The target was a bacterial D-ribose pyranase, with this sequence: MLKFQLLHPEILQVLGSSGHSSKILIADGNYPFATKRGPNSKLVFLNLSPGMLQVTDVLKALLAAVPVEAAAVMQPARTGPYALKQDPPVFAEFKKLLDDAGTGVKLDRIERFKFYDAASTPDVCLTIATGEQRIYANLLLTIGVVR

The starting design was a 94-residue minibinder: QSPYPASFTPEEAEIALRLLRFLAREVGGPLGRRLERLEERLRRRHERRQAAAGGEPLFNAEEIERFFRLMNAIDAGDARQIERYAAYFERLLS

The site was a largely hydrophobic patch, formed by the target's loop from Met1 to His8, the helix carrying Leu12 and Gly16, and a second helix around Lys60 to Ala65. The binder met it mainly with its first and third helices. All structures and binding effects here were computed predictions, and none was measured.

## Round 1: positions 12 and 26

In the binder's first helix, glutamate 12 went to glycine and glutamate 26 to methionine. Glu12 had rested on the target's Leu12, while Glu26 had no stable partner.

The pair was predicted to weaken binding greatly, and the binder could not be placed reliably. Glycine removes a side chain and tends to loosen helices, though Met26 may also have contributed.

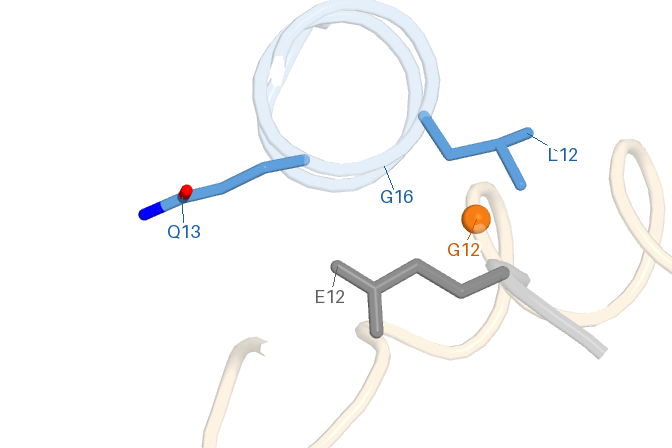
Glutamate 12 to glycine near the target's Leu12, Gln13 and Gly16, with the old side chain gray, the new one orange and target residues blue. In every panel, a dashed line is a polar contact in that particular model; some don't hold up in repeat predictions, and the text doesn't count them.

## Round 2: positions 11 and 64

Binder glutamate 11, which lay against the target's Gly16, changed to arginine. Isoleucine 64, a third-helix residue without lasting target contact, changed to threonine.

This design ranked higher and became the running best. Arg11 kept Gly16 and reached the target's Val146, which binder Ile15 let go. Arginine's longer reach may have helped, but Thr64, although still making no contact, could share the credit.

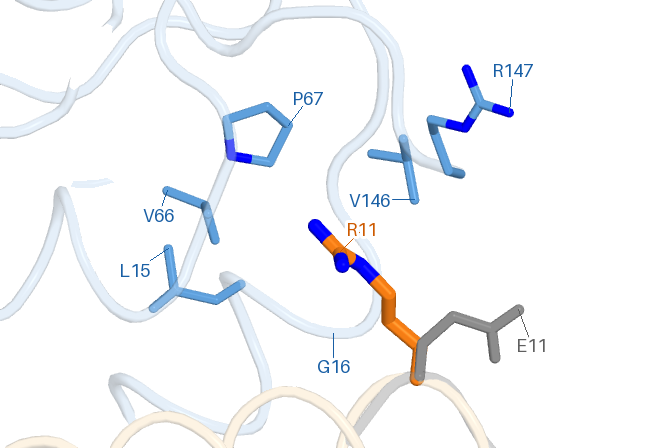
Glutamate 11 to arginine, with the target's Leu15, Gly16 and Val146.

## Round 3: positions 12 and 49

The binder's glutamate 12, on the target's Leu12, became glutamine. Arginine 49, in the second helix and clear of the target, became lysine.

The calculation disfavored the pair. Gln12 still touched Leu12 and Lys49 stayed clear, so their contacts offered no explanation. Losing the negative charge at 12 may have mattered.

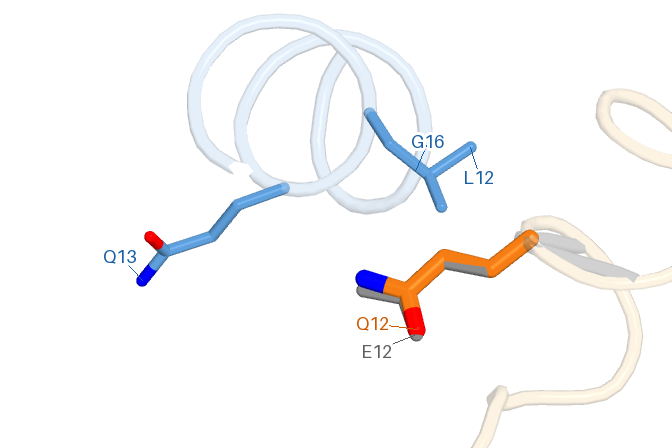
Glutamate 12 to glutamine beside the target's Leu12, Gln13 and Gly16.

## Round 4: position 86

The sole replacement was alanine 86 to leucine, in the binder's fourth helix, away from the target.

The predicted effect was positive, and Leu86 joined the running best. It made no target contact either, but binder Asp75 now hydrogen-bonded to the backbone of the target's Leu6 instead of Phe4. Leucine may have acted indirectly, by settling the binder's helices.

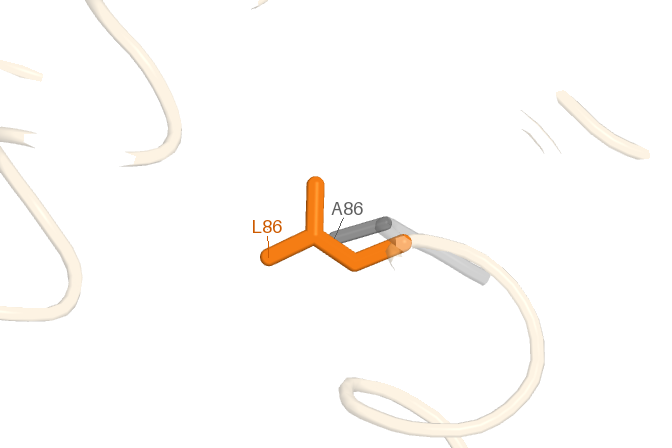
Alanine 86 to leucine, with no target residue near enough to draw.

## Round 5: positions 22 and 23

Binder phenylalanine 22 changed to tyrosine and leucine 23 to lysine. Phe22 had sat among the target's Leu6, Lys60, Ala61 and Ala64, and Leu23 against its Leu2 and Leu6.

The variant ranked much lower. Both positions lost Leu6, and Lys23 only grazed the target's Phe4. A hydroxyl and a charge probably suited this oily surface poorly.

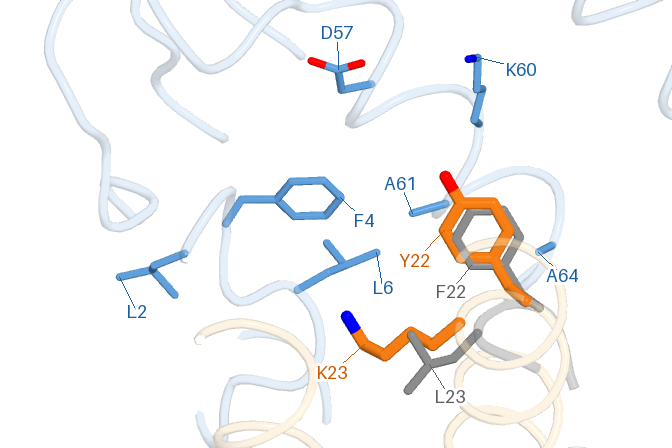
Phenylalanine 22 to tyrosine and leucine 23 to lysine, with the target's Leu2, Phe4, Leu6, Lys60 and Ala64.

## Round 6: positions 16 and 68

This round took binder alanine 16 to lysine and phenylalanine 68 to methionine. Ala16 had brushed the target's Leu7 and Leu12, and Phe68 had covered its Leu7 and Pro9.

Predicted binding weakened sharply, with no dependable arrangement of the complex. Lysine may have crowded a charge against the leucines, and methionine lacked the ring's broad face.

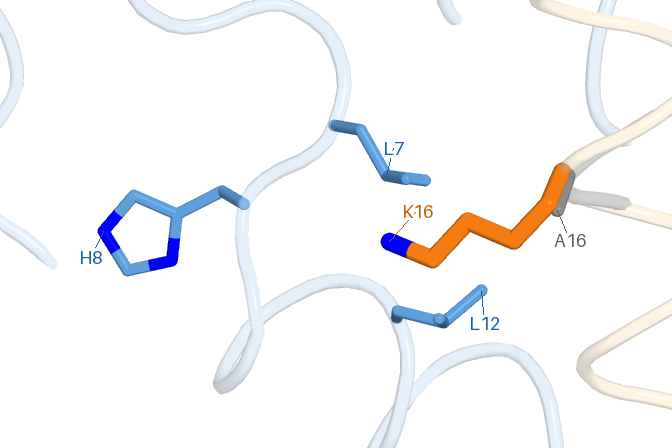
Alanine 16 to lysine, overlaid on the earlier design's pose, near the target's Leu7, His8 and Leu12.

## Round 7: positions 12 and 26

Binder glutamate 12 and glutamate 26 each went to glutamine. Glu12 touched the target's Leu12, and in the running best Glu26 formed a salt bridge with its Lys60.

The result was strongly disfavored. Gln12 kept its contact, but neutral Gln26 lost the bridge and merely skimmed the target's Leu2. Removing either negative charge could have contributed.

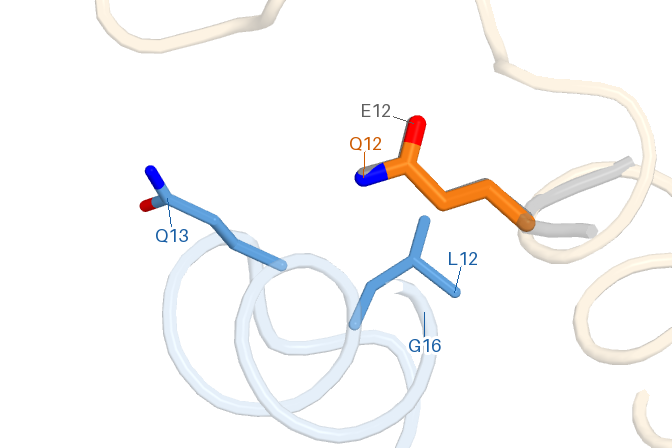
Glutamate 12 to glutamine, with the target's Leu12, Gln13 and Gly16.

## Round 8: positions 11 and 75

Binder arginine 11 returned to glutamate, and aspartate 75, in the third helix, went to glutamate. Arg11 had spanned the target's Gly16 and Val146. Asp75 had touched its Leu2 and bonded to the Leu6 backbone.

The predicted effect was strongly negative. Glu11 lost Val146, while Glu75 left Leu2 for Gln5 and Leu6 and hydrogen-bonded to the backbone of Leu6 and Leu7. The extra bond perhaps failed to repay the cost of tucking a charge against this loop.

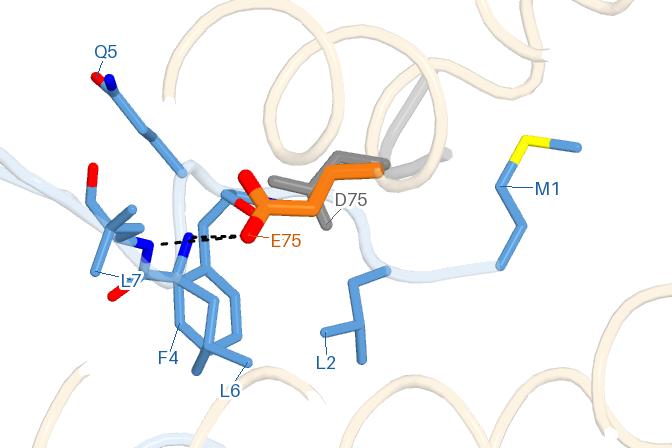
Aspartate 75 to glutamate along the target's Leu2, Gln5, Leu6 and Leu7.

## Round 9: positions 11 and 26

The binder's arginine 11, on the target's Gly16 and Val146, became serine. Its glutamate 26, paired with the target's Lys60, became isoleucine.

This design ranked far below the running best. Ser11 kept Gly16 and bonded to the Val146 backbone, but Ile26 gave up the salt bridge for a faint touch on Leu2. Binder Asn72 also lost its hydrogen bond to the target's Gln5, so the cost may have been spread across the interface.

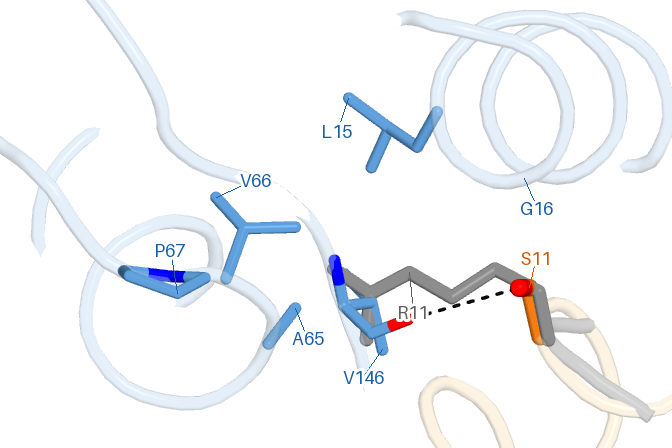
Arginine 11 to serine near the target's Gly16 and Val146.

## Round 10: positions 12 and 19

Binder glutamate 12 changed to methionine and leucine 19 to asparagine. Glu12 had met the target's Leu12, and Leu19 had bridged its Leu6 and Ala65.

The calculation heavily disfavored the pair and found no trustworthy placement. Polar asparagine, also a poor helix former, seemed ill suited to the middle of the patch, though Met12 could not be cleared.

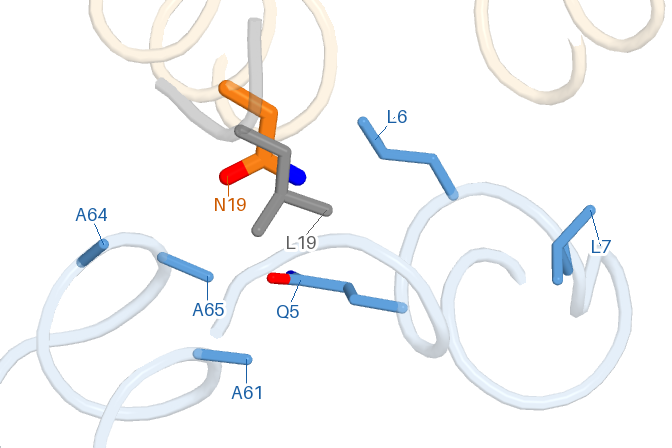
Leucine 19 to asparagine among the target's Leu6, Leu7, Ala61 and Ala65.

## Round 11: positions 11 and 12

Binder arginine 11 went to lysine and glutamate 12 to tyrosine. The former had touched the target's Gly16 and Val146, the latter its Leu12.

Binding was predicted to weaken considerably. Both kept their partners, with Lys11 adding a bond to the target's Ser18 backbone and Tyr12 reaching its Gln13. However, binder Leu19 and Phe22 both lost the target's Leu6, suggesting that the helix had shifted.

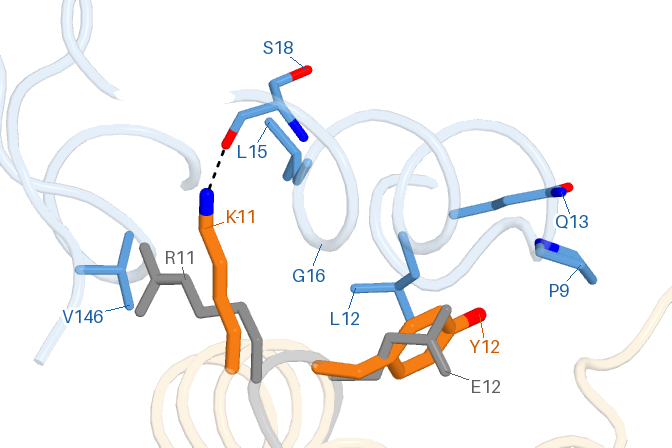
Arginine 11 to lysine and glutamate 12 to tyrosine, with the target's Leu12, Gln13, Gly16, Ser18 and Val146.

## Round 12: positions 68 and 75

In the binder's third helix, phenylalanine 68 became methionine and aspartate 75 became glycine. Phe68 had lain on the target's Leu7 and Pro9, and Asp75 had engaged its Leu2 and the Leu6 backbone.

The ranking fell steeply. Met68 retained both partners, but Gly75 made only glancing contacts. Losing the side chain that gripped the target's loop was a plausible cause.

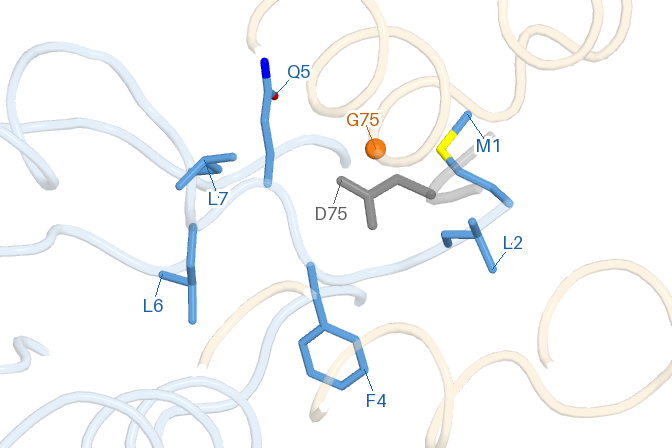
Aspartate 75 to glycine beside the target's Met1, Leu2, Phe4 and Leu6.

## Round 13: positions 8 and 18

Binder phenylalanine 8, a loop residue touching the target's Leu12, changed to tryptophan. First-helix arginine 18, against the target's Ala65, also changed to tryptophan.

The predicted effect was large and negative, and the binding arrangement became uncertain. Either bulky ring may have been too much for its space.

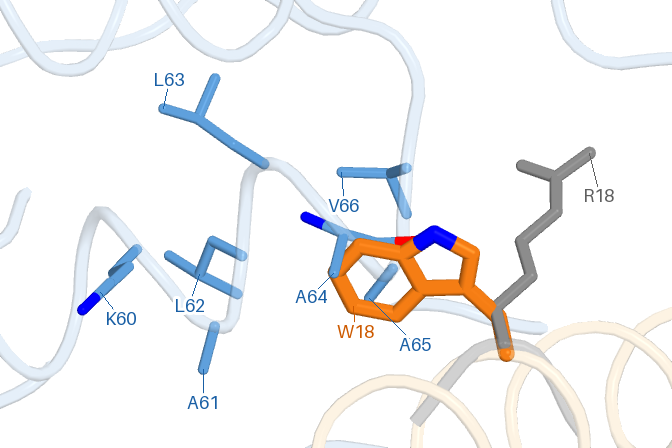
Arginine 18 to tryptophan, overlaid on the earlier design's pose, by the target's Ala61, Ala64 and Ala65.

## Round 14: positions 11 and 12

The replacements were binder arginine 11 to glutamate and glutamate 12 to glutamine. Arg11 had contacted the target's Gly16 and Val146, and Glu12 its Leu12.

The pair ranked lower. Gln12 held Leu12, while Glu11 surrendered Val146 to binder Glu14 and Ile15. This fitted a preference for Arg11, Glu12 or both.

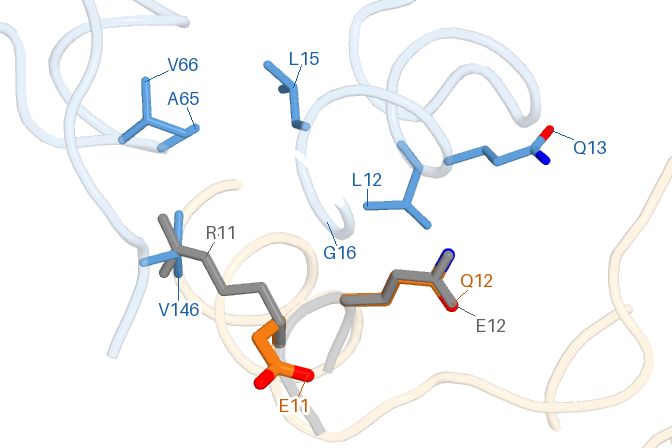
Arginine 11 to glutamate and glutamate 12 to glutamine, with the target's Leu12, Gly16 and Val146.

## Round 15: positions 71 and 75

Binder methionine 71 went to phenylalanine and aspartate 75 to glutamine. Met71 had touched the target's Leu7, and Asp75 its Leu2 and the Leu6 backbone.

These replacements were predicted to strengthen binding and entered the running best. Phe71 covered both Leu6 and Leu7. Gln75 lay along Leu2, Phe4 and Gln5, with a hydrogen bond between its own backbone and that of Leu2. A broader ring and an uncharged neighbor probably suited the hydrophobic loop, though their shares were unknown. The gain came despite loss of the Glu26 salt bridge.

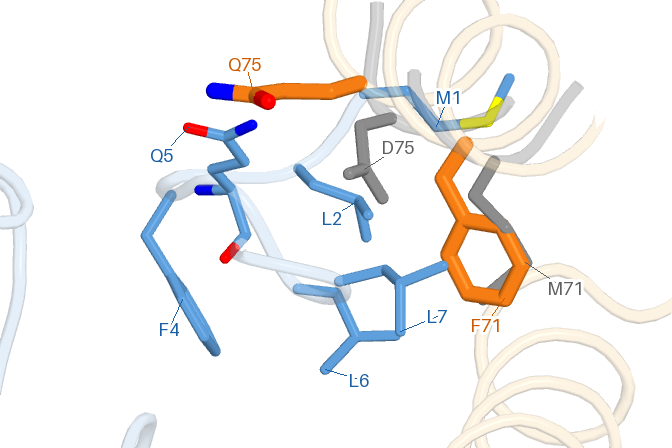
Methionine 71 to phenylalanine and aspartate 75 to glutamine, with the target's Leu2, Phe4, Gln5, Leu6 and Leu7.

## Round 16: positions 15 and 74

Binder isoleucine 15 changed to valine and isoleucine 74 to alanine. Ile15 had sat on the target's Leu12 and Leu15, while Ile74 had lightly touched its Met1 and Leu2.

The calculation disfavored the smaller pair. Val15 kept both leucines, but Ala74 lost contact, and binder Leu23 and Gln75 lost their respective contact and backbone bond with Leu2. Trimming may have loosened that edge.

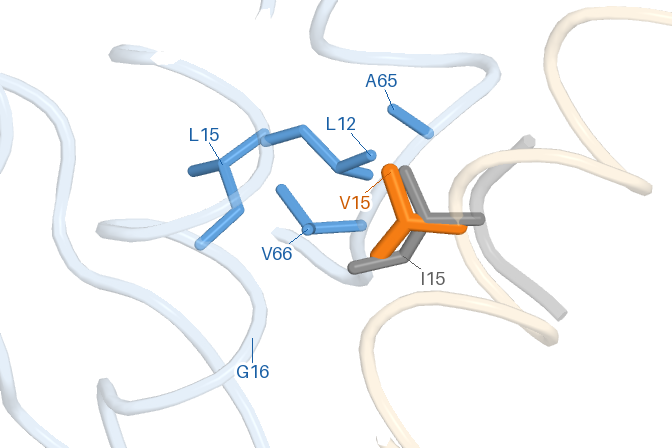
Isoleucine 15 to valine near the target's Leu12 and Leu15.

## What the target wanted

The best design came from round 15 and carried Arg11, Thr64, Phe71, Gln75 and Leu86. It ranked far above the start, with a confidently predicted interface: QSPYPASFTPREAEIALRLLRFLAREVGGPLGRRLERLEERLRRRHERRQAAAGGEPLFNAEETERFFRLFNAIQAGDARQIERYLAYFERLLS

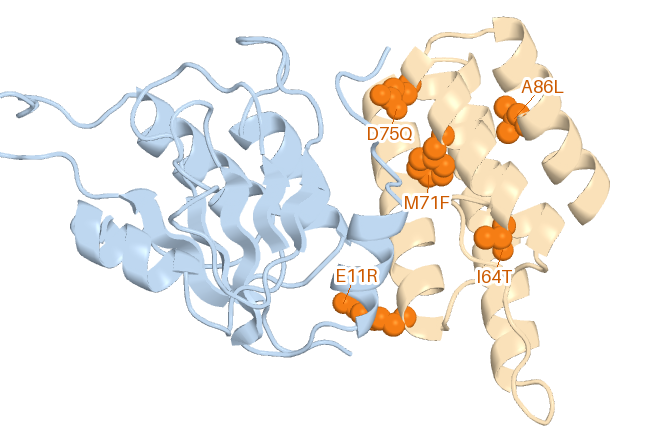
The final complex, with the target pale blue, the binder pale orange and side chains differing from the start as orange spheres.

The predictions favored a hydrophobic center. Binder Phe8 and Ile15 met the target's Leu12, while Leu19, Phe22 and Leu23 surrounded its Leu6. The rings of Phe67, Phe68 and Phe71 covered the target's Leu7.

At the binder's rim, they favored long Arg11 by the target's Gly16 and Val146, Asn72 bonded to its Gln5, and neutral Gln75 along its opening loop. Every variant replacing binder Glu12 or Glu26 ranked lower, although the latter's salt bridge was dispensable. Leucine at 86 was favored without touching the target.

Designs were disfavored when they carried polar or charged replacements at binder positions 16, 19, 22 and 23, glycine at 12 or 75, tryptophans at 8 and 18, or smaller side chains at 15 and 74. All of these came in pairs, so the individual cautions remained inferences.